# Reshaping a nanobody against a bacterial DNA polymerase beta domain

The starting design was a nanobody modelled against the DNA polymerase beta domain region of a bacterial protein. All structures and binding effects described here were computed, and none was measured in a laboratory.

Target sequence: MNIKVSHAIHKKELLLQYQEQKQKERQLQETALQEAQRLALMLVEQFGIERVYLVGPLAYNKFTAGMKLELALEGIPTGTYASALGYLKQSSTFELDLIDLQQADTWTKLALKEKGKLLAKK

Starting nanobody, numbered sequentially along the chain: QVQLVESGGGLVQAGGSLRLSCAASGRTISDYNMGWFRQAQGKEREFVATITAPGGRTYYTNSVKGRFTISRDDATNTVYLQMNSLKPEDTAIYYCAATREWSLSGYSYPNWYDYWGQGTQVTVSS

This is the structural model for those sequences.
Amino acid sequence: MNIKVSHAIHKKELLLQYQEQKQKERQLQETALQEAQRLALMLVEQFGIERVYLVGPLAYNKFTAGMKLELALEGIPTGTYASALGYLKQSSTFELDLIDLQQADTWTKLALKEKGKLLAKK
Amino acid sequence: QVQLVESGGGLVQAGGSLRLSCAASGRTISDYNMGWFRQAQGKEREFVATITAPGGRTYYTNSVKGRFTISRDDATNTVYLQMNSLKPEDTAIYYCAATREWSLSGYSYPNWYDYWGQGTQVTVSS
Repeated sequence: MNIKVSHAIHKKELLLQYQEQKQKERQLQETALQEAQRLALMLVEQFGIERVYLVGPLAYNKFTAGMKLELALEGIPTGTYASALGYLKQSSTFELDLIDLQQADTWTKLALKEKGKLLAKK
Repeated sequence: QVQLVESGGGLVQAGGSLRLSCAASGRTISDYNMGWFRQAQGKEREFVATITAPGGRTYYTNSVKGRFTISRDDATNTVYLQMNSLKPEDTAIYYCAATREWSLSGYSYPNWYDYWGQGTQVTVSS
């Protein structure tokens, strides 16, 4: 095999591996977004939560394998938080961070206002 | 755009201390979450510490808790990492990183940060 042809074959193989990895990352982000939307609707419809926001890496297209879905919850009905959290963690294969906005500090509320994405509301 | 330049690295004996500085330019860092990462030879870049803006909340990887302290001085546009009780395992290139984005747990991932310095070498001899 010619040395120039061998180097070209290796270069093409590396490019294909890179493209496959990027496709997997896009598919992961799309799957995670669909799951976040599903969970947000569940929180509003089944648990009466007033608003659900997507925050964190997924909200900024920075989500990769091993990261958690981060949802911020506004207007949690009295007595429903623990059951909603438990149900969501059982119903999703993604790890979750759920932020109760009523108990969040000022910095977290400001960051959400700046960059959070509304997924669902009553 | 933010430019970050680390300094303060060097050779130090185990048990010693170093203070790393990260000087920022281009924009003030008062709105930025700042982090330190390190990369030992042959390993992936790993999270060391972060300090939020505003509020100044700090988060550390377990292996450095109680030994390292991250701090910020918004007036001088600088972030520090005070490293005490250094161990040979702390040997690495240390990188400063910055982002305006908020995350509960994403601060530990390199992909979360938008701006990076060139790194400074820390070598801890036994």

The nanobody sat on the target mainly through CDR3. Its S103, L104 and S105 hydrogen-bonded to the target's strand residue E70, while W102 lay against a largely nonpolar patch that included the target's I99, W107 and A111. Further along the loop, N111, W112 and D114 gathered around the target's K62. From CDR2, T52 and P54 touched the target's W107, and R57 formed a salt bridge with the target's D105.

## Step 1: Y109H

Replacing the CDR3 tyrosine at 109 with histidine made predicted binding stronger. The tyrosine had rested against the target's loop residue M67 and hydrogen-bonded to the backbone of neighbouring G66. Histidine kept the M67 contact but gave up the bond, and elsewhere the nanobody's W102 lost touch with the target's A111.

These losses do not explain the gain, though a smaller ring may have suited this loop better. Y109H was carried forward.

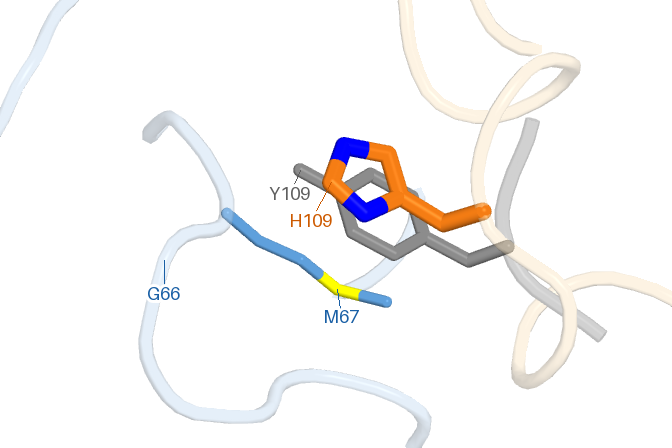
Y109H beside the target's G66 and M67, with the old side chain in gray, the new one in orange and target residues in blue. In every panel, a dashed line is a polar contact in that particular model; the discussion ignores those that don't recur across predictions.

## Step 2: S103H

With S103H, predicted binding was much weaker than for the running best. The CDR3 serine had hydrogen-bonded to the target's E70, whereas the histidine variant could not be placed reliably on the target. Histidine can also donate a hydrogen bond, but its ring probably needed more room than this spot offered. Serine stayed.

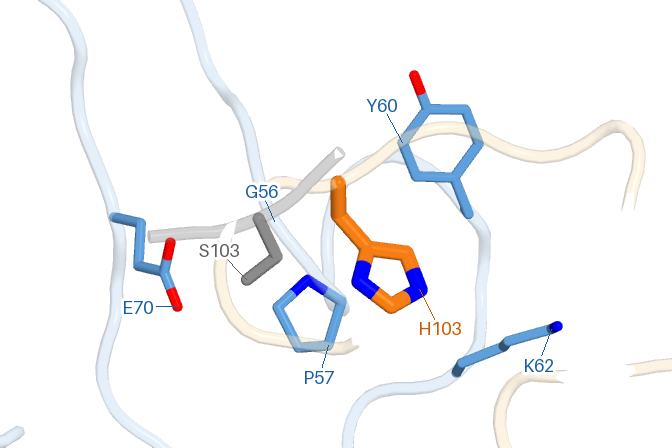
S103H with the target's G56, P57, Y60, K62 and E70.

## Step 3: S105L

Leucine at CDR3 position 105 left predicted binding far weaker, and it was dropped. The serine had bonded to the target's E70 through both backbone and side chain, and also to the target's D97. No dependable binding arrangement emerged with leucine, which plausibly put a greasy group where these carboxylates needed a hydrogen-bond donor.

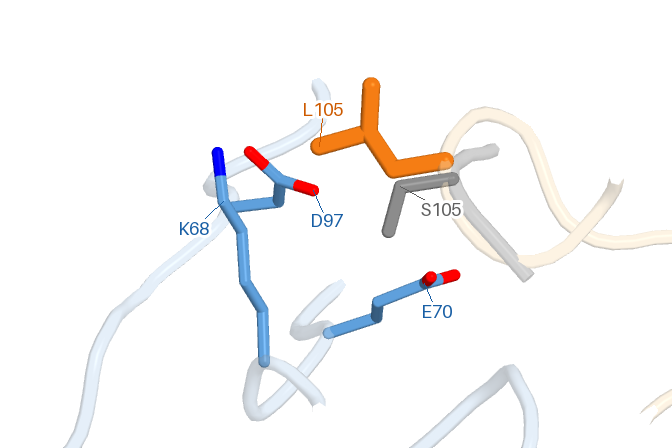
S105L laid onto the earlier design's pose, near the target's K68, E70 and D97.

## Step 4: E101D

Predicted binding became stronger when E101 in CDR3 was shortened to aspartate. Glutamate had simply leaned against the target's helical Y60. Aspartate preserved that contact and added a salt bridge to the target's K62. Both residues are negative, so the benefit likely came from the shorter chain holding its charge in a better place. The running best now carried Y109H+E101D.

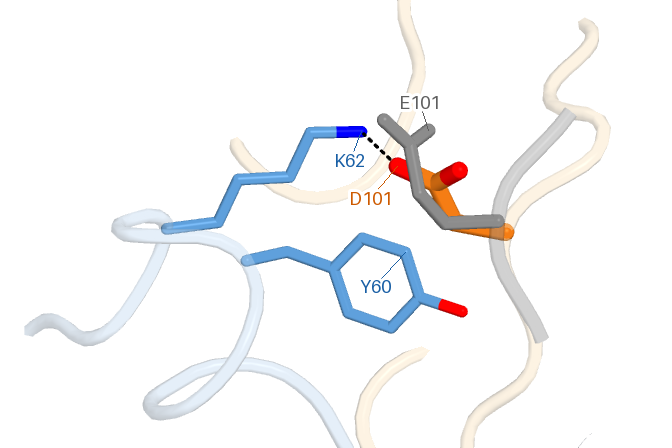
E101D next to the target's Y60 and K62.

## Step 5: D101N+L104F

Together, D101N+L104F gave much weaker predicted binding, with no trustworthy model of the complex. Asparagine removed the charge that had paired with the target's K62. Phenylalanine put a rigid ring where leucine had nestled against the target's D97 and I99 while its backbone bonded to E70. Either substitution could have been responsible, and neither was kept.

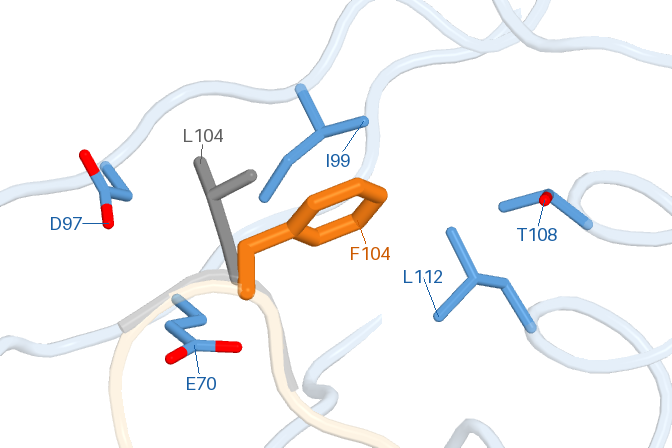
L104F among the target's E70, D97, I99, T108 and L112.

## Step 6: W102F+H109Q

The pair W102F+H109Q also made predicted binding far weaker. In the running best, the nanobody's W102 lay against the target's I99, T108, A111 and L112, and its H109 against the target's M67. The variant had no reliable placement, so new contacts could not be read. A smaller nonpolar ring at 102 or the loss of the ring at 109 may have hurt, and both were discarded.

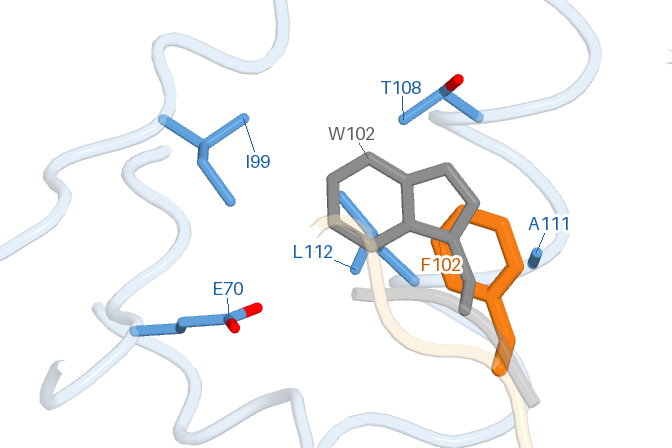
W102F with the target's E70, I99, T108, A111 and L112.

## Step 7: W102H+W112F

Exchanging both CDR3 tryptophans in W102H+W112F produced stronger predicted binding. H102 left the target's I99, T108 and L112, kept A111, and now touched W107 and made a backbone hydrogen bond to Y60. F112 no longer reached the target's G56 or Y60, but still lay against P57 and K62 and retained the backbone bond to K62. The nanobody's H109 also gained contact with the target's G66.

Smaller rings may have let the loop settle differently, although neither substitution was tested alone and the credit cannot be divided. Both joined the running best.

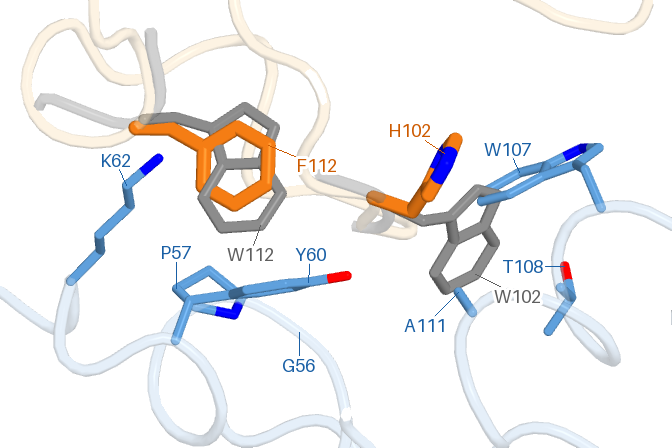
W102H+W112F with the target's G56, P57, Y60, K62, W107, T108 and A111.

## Step 8: R57L

In CDR2, R57L led to weaker predicted binding. Arginine had formed a salt bridge with D105 in a target loop, while leucine made no lasting contact with the target. A shorter, uncharged side chain apparently had nothing to offer in place of that ion pair, so arginine remained.

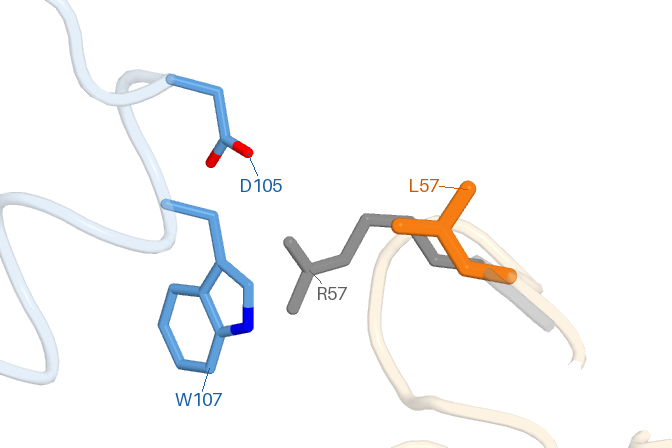
R57L near the target's D105 and W107.

## Step 9: D101W

Predicted binding was weaker with tryptophan in place of D101. The large ring touched the target's Y60, K62 and K115, and the nanobody's S105 and F112 picked up contacts with the target's K68 and Y60, respectively. However, the salt bridge to K62 disappeared, along with hydrogen bonds to that lysine from the nanobody's T99 and the F112 backbone. The nanobody's H109 also drew away from G66.

Extra packing seemingly could not repay the loss of polar partners around K62. Aspartate was retained.

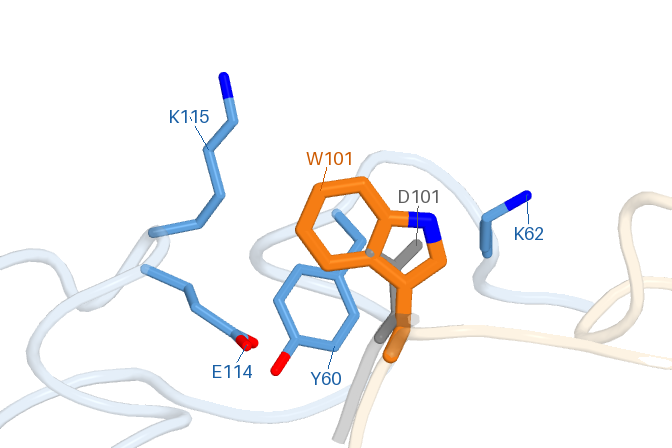
D101W with the target's Y60, K62, E114 and K115.

## Step 10: T99P+L104E

Much weaker predicted binding followed T99P+L104E, and the variant's position on the target was uncertain. Proline removed the CDR3 threonine that had hydrogen-bonded to the target's K62, and it restricted the backbone. Glutamate brought negative charge to a position that had been next to the target's acidic E70 and D97 and nonpolar I99. Both were plausible liabilities, and the pair was set aside.

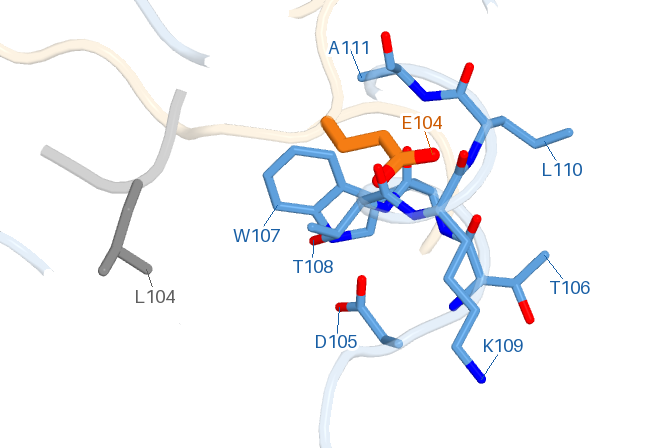
L104E laid onto the earlier design's pose, with the target's residues D105 through A111.

## Step 11: T99R

On its own, T99R made predicted binding far weaker and yielded no convincing complex. The nanobody's small threonine had served as a hydrogen-bond partner for the target's K62. Arginine was much longer and shared the lysine's positive charge, so crowding or repulsion was a likely cause. The running best was unchanged.

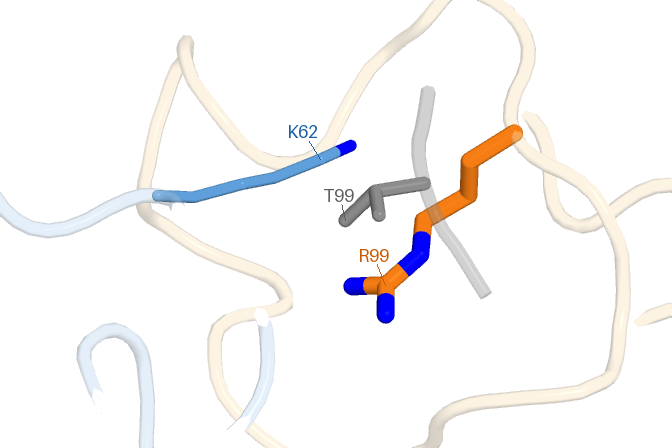
T99R beside the target's K62.

## Step 12: Y107E+F112L

For Y107E+F112L, predicted binding was much weaker, and the model found no secure placement. The nanobody's Y107 had only grazed the target's W107, while its F112 had lain against the target's P57 and K62. Leucine may have covered that surface poorly, or glutamate may have unsettled CDR3. The causes could not be separated, and both aromatic residues stayed.

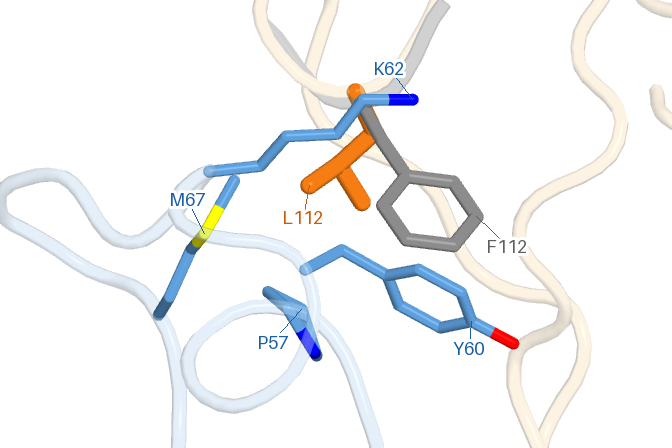
F112L laid onto the earlier design's pose, near the target's P57, Y60, K62 and M67.

## Step 13: G106V

Valine in place of the nanobody's G106 gave far weaker predicted binding, without a credible docked structure. Glycine had merely brushed the target's P57 and E70, so lost contacts explain little. It may have allowed a bend in CDR3, or a close approach to the target, that branched valine could not. Glycine was kept.

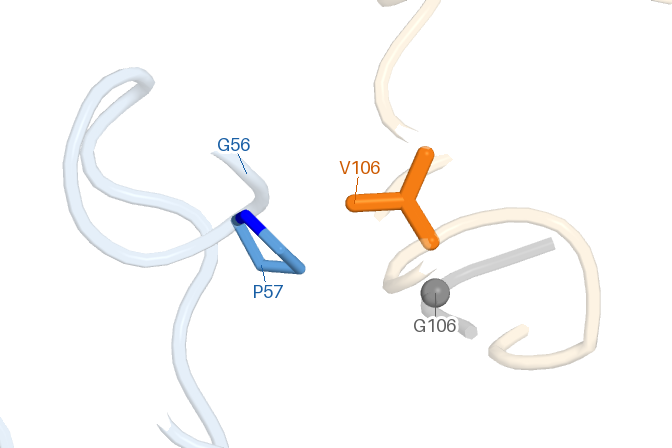
G106V laid onto the earlier design's pose, beside the target's G56 and P57.

## Step 14: D101V+L104Y

The combination D101V+L104Y resulted in much weaker predicted binding. Valine still touched the target's Y60 and K62 but could not form the salt bridge. Tyrosine kept the backbone bond to the target's E70 and the contact with I99, while trading D97 for W107 and T108. Meanwhile, the nanobody's T99, N111 and F112 all lost their hydrogen bonds to K62.

The weakened network around that lysine resembled the effect of D101W, though the tyrosine may have contributed too. Neither substitution went forward.

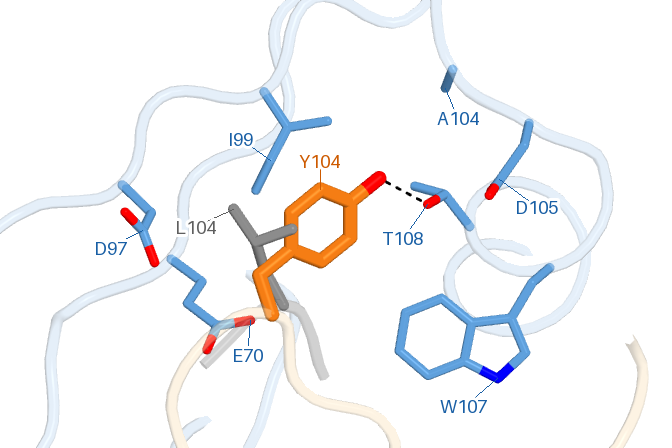
L104Y with the target's E70, D97, I99, A104, D105, W107 and T108.

## Step 15: S105D+F112Q

Predicted binding was far weaker with S105D+F112Q, which gave no reliable bound arrangement. Aspartate replaced the serine bonded to the target's E70 and D97 with a like charge that probably repelled them. Glutamine removed the ring that had covered the target's P57 and K62. Their separate effects were unknown, and both were rejected.

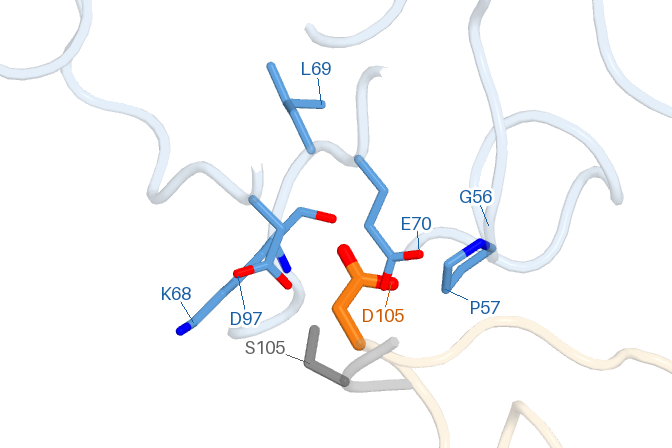
S105D laid onto the earlier design's pose, with the target's G56, P57, K68, L69, E70 and D97.

## The final design

The best design overall was the one from step 7, carrying E101D+W102H+Y109H+W112F. Its predicted binding was much stronger than the starting nanobody's, and confidence in the modelled interface was moderate.

Final nanobody: QVQLVESGGGLVQAGGSLRLSCAASGRTISDYNMGWFRQAQGKEREFVATITAPGGRTYYTNSVKGRFTISRDDATNTVYLQMNSLKPEDTAIYYCAATRDHSLSGYSHPNFYDYWGQGTQVTVSS

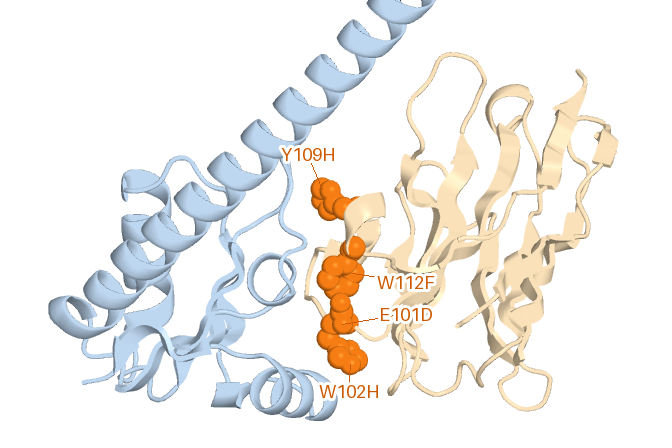
The whole final complex, with the target in pale blue, the nanobody in pale orange and the side chains that differ from the start as orange spheres.

## What this target wants from a binder

The predictions favored polar partners around the target's K62: a short acid at nanobody position 101, threonine at 99, and the existing N111 and D114. At the target's acidic E70 and D97, they favored serines at nanobody positions 103 and 105, with leucine between them against the target's I99 and glycine at 106. Arginine at 57 suited the target's D105.

Modest rings completed the preferred interface, with histidine at 109 against the target's M67 and, as a jointly tested pair, histidine at 102 by the target's W107 and A111 and phenylalanine at 112 over the target's P57 and K62.

The predictions argued against added bulk at nanobody positions 103, 105 and 106, arginine at 99, and removing the charge at 57 or 101. Acids at 104 or 105 and aromatics at 104 also looked unfavorable, although they were only tried alongside other substitutions.